User: The target is a Wzt C-terminal domain-containing protein from unclassified Candidatus Omnitrophota: MQVNSAILADFVQENHGKLYITGGGIDTLFANAAPVRHPSLGIAFRLTLSPAELGRTHELEILLVNADGGRIATVKAKIQAERPVQSTGWPVSVPLALNFAQIEFPVFGEYQFELMVNNSSINTIPFRVVQAPTVQRPA

The starting nanobody, numbered sequentially, is: QVQLQESGGGLVQAGGSLRLSCVASGRLLLTGRVVWFRQAPGKERKFVAAIMDGYRIYAESVKGRFTISRDNAKNTVHLQMNSLKPEDTAVYYCHSQEGPTLPDYWGKGTQVTVSS

Co-folded model of the target and the binder:
Amino acid sequence: MQVNSAILADFVQENHGKLYITGGGIDTLFANAAPVRHPSLGIAFRLTLSPAELGRTHELEILLVNADGGRIATVKAKIQAERPVQSTGWPVSVPLALNFAQIEFPVFGEYQFELMVNNSSINTIPFRVVQAPTVQRPA
Amino acid sequence: QVQLQESGGGLVQAGGSLRLSCVASGRLLLTGRVVWFRQAPGKERKFVAAIMDGYRIYAESVKGRFTISRDNAKNTVHLQMNSLKPEDTAVYYCHSQEGPTLPDYWGKGTQVTVSS
Repeated sequence: MQVNSAILADFVQENHGKLYITGGGIDTLFANAAPVRHPSLGIAFRLTLSPAELGRTHELEILLVNADGGRIATVKAKIQAERPVQSTGWPVSVPLALNFAQIEFPVFGEYQFELMVNNSSINTIPFRVVQAPTVQRPA
Repeated sequence: QVQLQESGGGLVQAGGSLRLSCVASGRLLLTGRVVWFRQAPGKERKFVAAIMDGYRIYAESVKGRFTISRDNAKNTVHLQMNSLKPEDTAVYYCHSQEGPTLPDYWGKGTQVTVSS
């Protein structure tokens, strides 16, 4: 099973085989102070399955991991994709959308989301949480 | 005039089975993303299973015990629940939304009670 695309966004949704992505392409989150509580962070994947993987149940796990390898959050699910009625030679793919509300980052630094399928890591999305730059303002 | 209606809940002993149905009326078609949620007393609604075009997703807690299916001819989605456990006790809700800018629809729920 392979990832065709992977993206962080403000919000993601799947419907009728489409991914609806608002504020996509995040690689950096800014905050004034740690610990950081971010109101909404979405992740989207499009997975391509081999013919042998169709009709079978696969275990999914999405991990949020800090720079030291510590696991901050974990979501587990199972996915099953059906064989198409007509084989066209075009690879079967499925979209996945997940949103995290009020996600907490203990410190500034580097983080990543890991997508695990059947206990094997198949994709990572790195990003940073950094202190917002100080803007000069008349006081 | 648009309604989702769940049915098939009830009282069952642990290890038993129930089959829930979600039927749409009016202009609502259950051909897109349809989701089953459940809510135990005093707890938040939790995801159980979803059916999309060509694939299904299940919560880890239902680990091969539940099967979601769709009958487009009857405009119906089913949740087959096997090997039921007391922790499956909840009100089960069917949810449908055709897209992010369109109305979403919820059923009234059907009670599932699993006795130990």

All structures and binding changes here are predictions, not measurements.

Say what I57->Y does to the interaction with the target.

Expert: It is predicted to loosen it. I57, in CDR2, only grazes target A77, K78, I79 and L96. The mutant has no reliable pose, so a poor fit for the larger ring is only a guess.

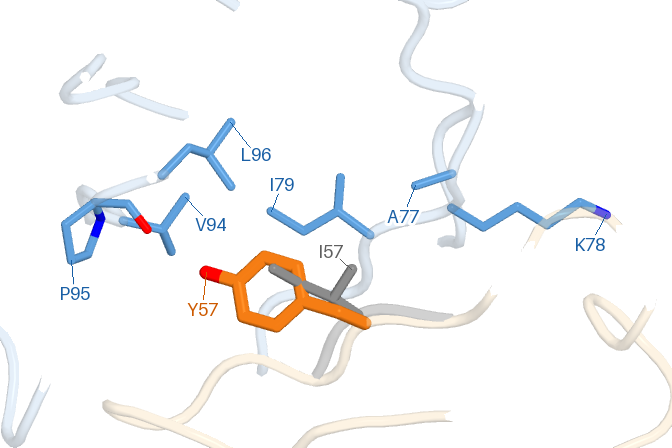
I57->Y overlaid on the parent's pose near target I79 and L96, with the old side chain gray, the new orange and target residues blue. Each close-up shows one of several predicted models, with close polar atoms joined by dashes; the description keeps to bonds found in a majority of the models.

User: If we introduce Y55->R and Y58->N, should the binder improve?

Expert: No, expect a decline, with no dependable pose. In CDR2, Y55 packs against target I79, A81, V94 and P95 and hydrogen-bonds to P95's backbone, while Y58 pairs backbones with target K78. Arginine probably suits that hydrophobic patch poorly, though either mutation could be responsible.

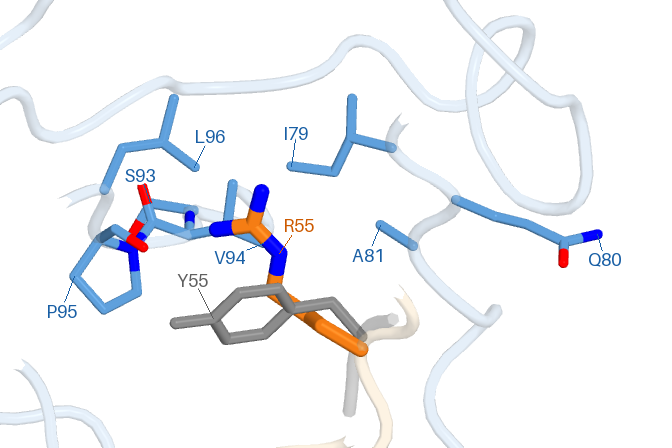
Y55->R overlaid on the parent's pose near target I79, V94 and P95.

User: Can I order P100->N without losing binding?

Expert: No, predicted binding drops. P100, in CDR3, rests against target Y20. The mutant cannot be placed confidently, but flexible, polar asparagine may be a poor substitute for a rigid ring against an aromatic.

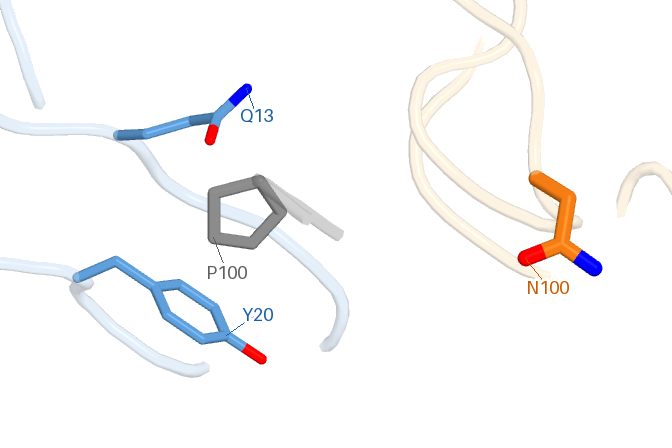
P100->N overlaid on the parent's pose near target Q13 and Y20.

User: Are Y58->Q and Q97->K likely to hurt?

Expert: No, they are predicted to help, and this mutant becomes the parent sequence. Q58 keeps the backbone bond to target K78 and adds packing against it. In CDR3, K97 trades a hydrogen bond to target Q13 for packing and keeps its backbone bond to target N15, while binder R33 loses its own. The new packing may explain the gain, but neither mutation is isolated.

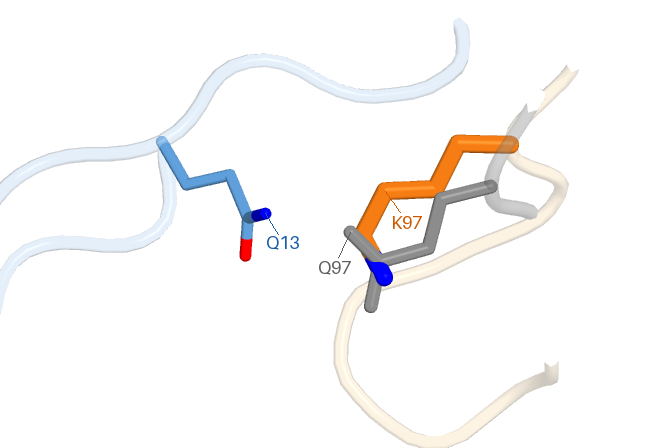
Q97->K beside target Q13.

User: What do R33->Q and E98->F do to the interaction?

Expert: They loosen it greatly in the prediction, leaving no reliable pose. R33, in CDR1, only brushes target E14, and E98, in CDR3, brushes target N15 and H16. Such light contacts don't explain the loss.

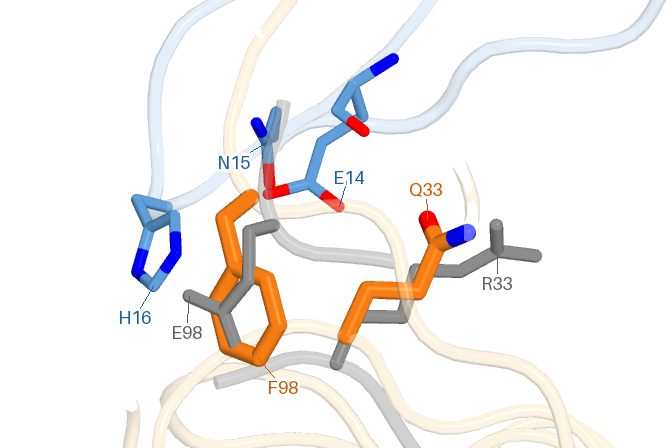
R33->Q and E98->F near target E14, N15 and H16.

User: Should we expect G54->N to improve the binder?

Expert: Yes, improvement is expected, and the mutation joins the parent sequence. This CDR2 position keeps its backbone pairing with target E82 and gains a hydrogen bond to target S93's backbone. Binder D53 now packs against and hydrogen-bonds to target H16, despite nearing the like-charged target E14. Asparagine may help settle the whole turn.

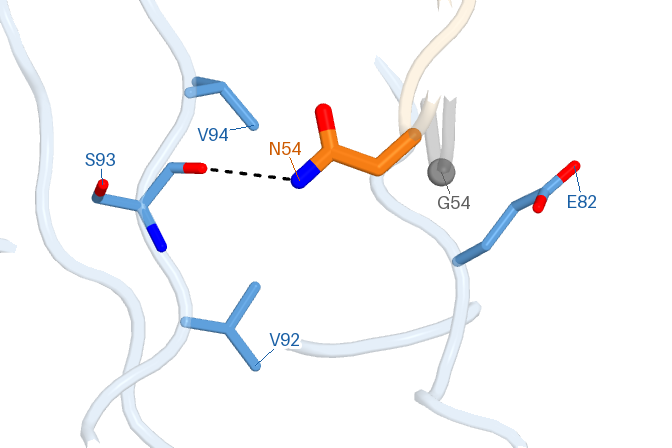
G54->N near target E82 and S93.

User: Is D53->P safe to order?

Expert: No, predicted binding falls sharply, and the pose becomes uncertain. Proline removes the charge near target E14, but also the group that bonds to target H16. Its constrained backbone may distort the CDR2 turn.

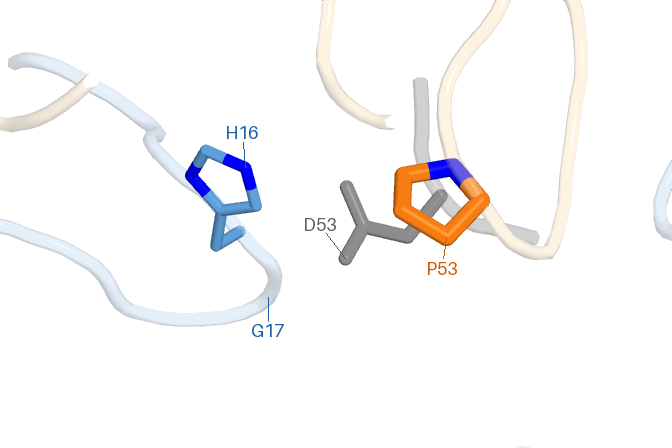
D53->P beside target H16 and G17.

User: Would T31->Y with P100->L hurt the interaction?

Expert: Yes, they are predicted to hurt. In CDR1, Y31 packs against target H16, which threonine only grazed. L100 keeps target Y20 and reaches Q13, and binder D53 no longer sits near target E14. These apparently favorable changes don't explain the decline; losing proline's rigidity might.

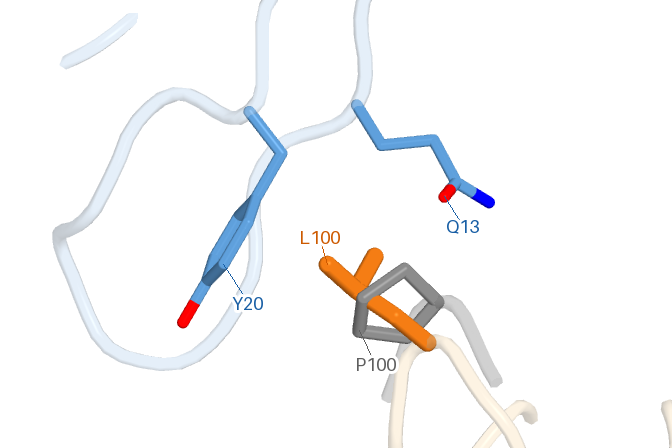
P100->L near target Q13 and Y20.

User: Say what Y55->N and I57->P do.

Expert: The modelled interaction is much looser, with no trustworthy pose. Y55 covers the target's hydrophobic patch, now including L96, and I57 leans on target I79. Asparagine would cover less, and proline could disrupt the neighboring backbone pairing.

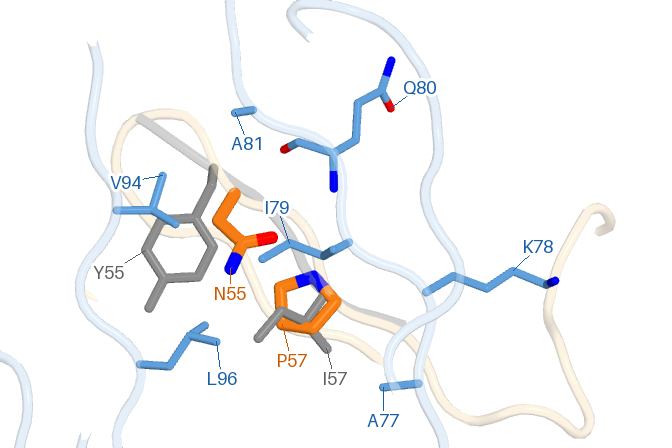
Y55->N and I57->P overlaid on the parent's pose near target I79, V94 and L96.

User: If we introduce L29->D and I57->L, should the binder improve?

Expert: Yes, expect improvement; both enter the parent sequence. Position 29, in CDR1, has no steady target contact before or after, and L57 packs against target I79 as isoleucine did. Leucine's shape may fit better, but the contacts don't reveal which mutation helps.

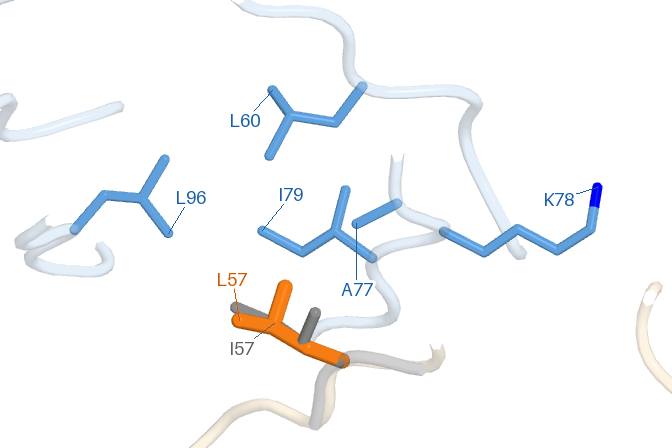
I57->L near target I79 and L96.

User: Can I order D53->V without losing binding?

Expert: Yes, predicted binding holds steady, though the parent sequence keeps D53. Valine still packs against target H16, losing both the hydrogen bond to it and the repulsion from target E14. Binder G32 gains a backbone bond to H16. These changes may cancel out.

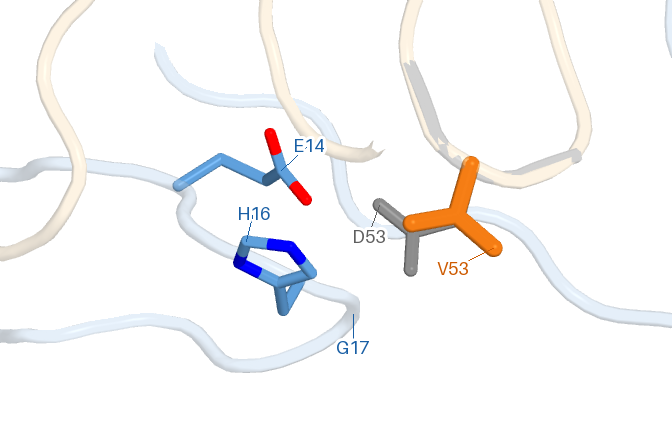
D53->V near target E14 and H16.

User: Is D53->V likely to hurt when combined with G99->R?

Expert: No, the predicted interaction stays about the same, and neither is kept. V53 makes the same trade at target H16. In CDR3, G99 grazed target Q13 and N15, whereas R99 lies against target Y20. Binder R33 gains packing and a backbone bond with N15, and K97 a backbone bond with Q13, without evident benefit.

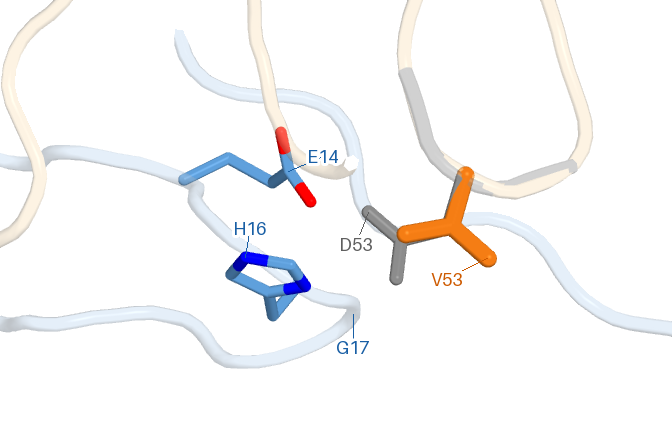
D53->V, from the double mutant, near target E14 and H16.

User: What do Y55->P and L57->M do to the interaction?

Expert: They are predicted to loosen it greatly. P55 still touches target I79, A81 and V94 but loses P95 and L96, although M57 reaches L96 as well as I79. Binder N54 rearranges, losing its backbone pairing with target E82 and its bond to target S93. Proline plausibly reshapes the turn, though methionine may contribute.

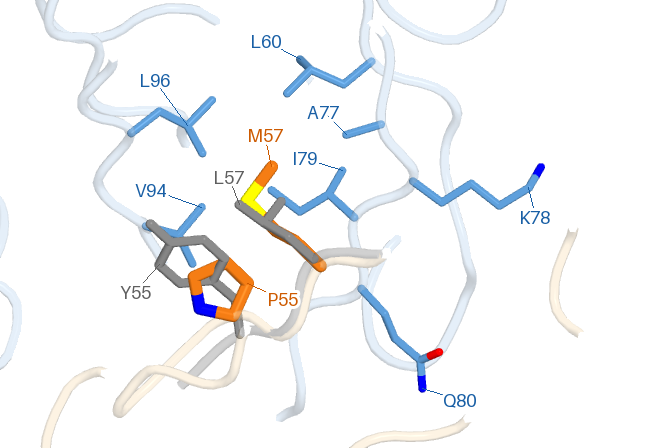
Y55->P and L57->M near target I79, V94 and L96.

User: Should we expect Q58->Y with P100->E to improve things?

Expert: No, expect a decline. Y58 keeps the backbone bond and packing with target K78, and E100 still meets target Y20. However, binder framework residue E60 loses its packing on target K76, and binder E98 its backbone bond to target N15, suggesting a poorer fit at both sites.

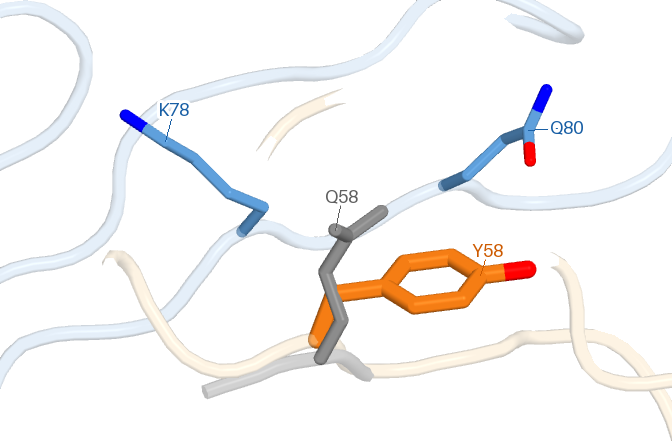
Q58->Y near target K78 and Q80.

User: Can I safely order L57->I with Q58->Y?

Expert: No, binding is expected to drop. I57 only skims target I79 and its neighbors, where leucine packed. Y58 retains the contacts with target K78, but binder framework residue K63 now presses against that lysine. Looser packing and charge repulsion could both contribute.

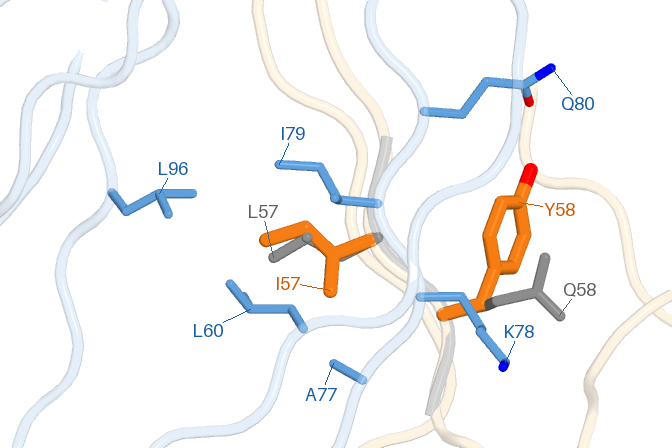
L57->I and Q58->Y near target K78 and I79.

User: Are N54->W and L57->W likely to hurt?

Expert: Yes, the predicted loss is large. W54 keeps the bonds to target E82 and S93 and adds packing on G17 and P84, while W57 spreads from target I79 to L60, A77, K78 and L96. But binder Y55 loses target I79 and its bond to P95, so the bulky rings may be displacing it.

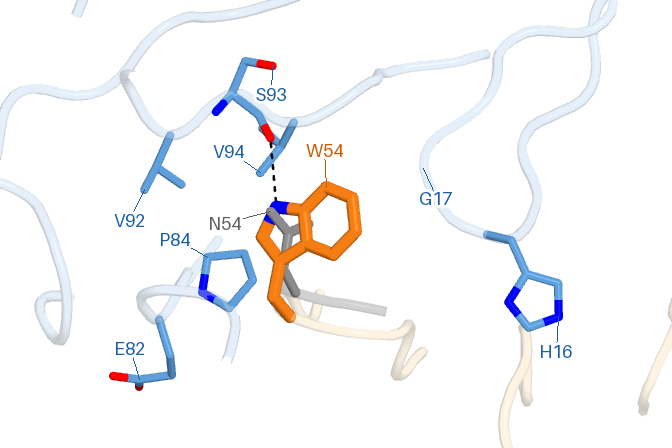
N54->W near target G17, E82, P84 and S93.

User: Say what G32->P does.

Expert: It loosens the modelled interaction. G32, in CDR1, brushes target H16, whereas proline makes no steady contact, and binder D53 loses its hydrogen bond to H16. Glycine's flexibility may help the loops settle around that histidine.

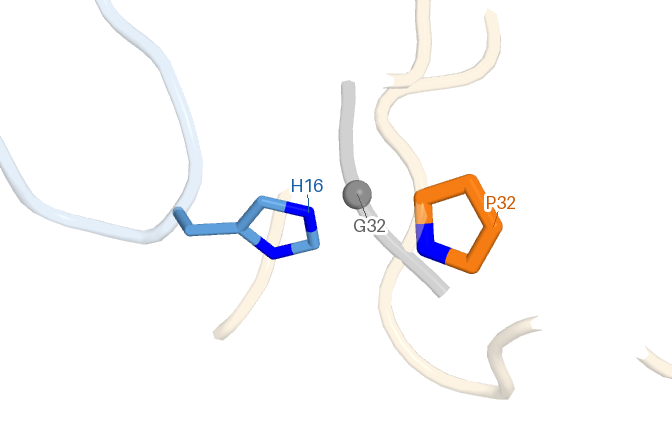
G32->P near target H16.

User: If we introduce Y55->M and R56->V, should the binder improve?

Expert: No, expect a steep decline and no reliable pose. Methionine is hydrophobic but lacks the ring and hydroxyl Y55 offers the patch around target P95. R56, in CDR2, pairs backbones with target Q80 and forms a salt bridge with target E82, which valine cannot replace. Either loss could matter.

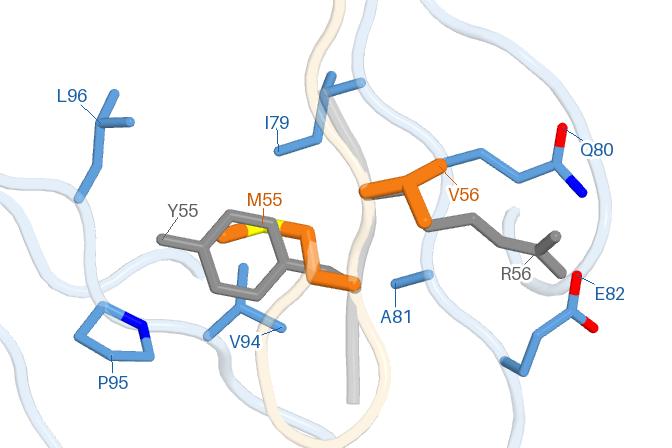
Y55->M and R56->V near target Q80, E82 and P95.

User: Which design is best overall, and what does this target want?

Expert: The best carries L29->D, G54->N, I57->L, Y58->Q and Q97->K: QVQLQESGGGLVQAGGSLRLSCVASGRLDLTGRVVWFRQAPGKERKFVAAIMDNYRLQAESVKGRFTISRDNAKNTVHLQMNSLKPEDTAVYYCHSKEGPTLPDYWGKGTQVTVSS

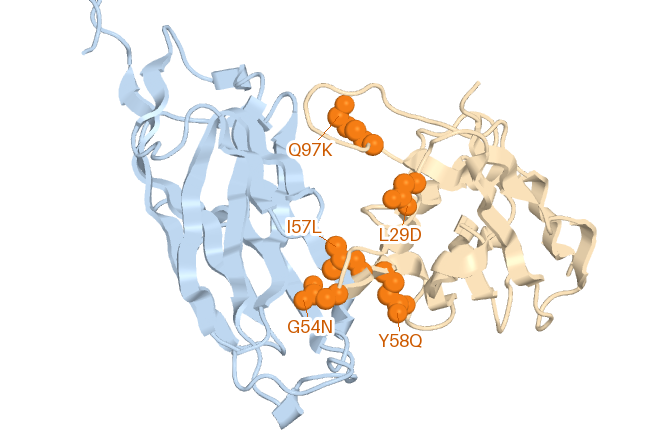
The final complex, with the target pale blue, the binder pale orange and changed side chains as orange spheres.

It is predicted to bind far better than the start, with moderate confidence in the interface.

The predictions favor a CDR2 whose positions 54, 56 and 58 pair backbones with target E82, Q80 and K78. They favor asparagine at 54 reaching target S93, tyrosine at 55 on the hydrophobic patch, arginine at 56 opposite target E82, a medium aliphatic leucine at 57 on target I79, and glutamine at 58 along target K78. Position 53 accepts aspartate or valine against target H16. In CDR3, the favored design has K97 on target Q13, E98's backbone bonded to target N15, and proline at 100 on target Y20.

They disfavor proline at 32 or within CDR2, large aromatics at 57, and replacing Y55 or P100, although much of that evidence comes from paired mutations. Extra contacts alone do not reliably improve predicted binding.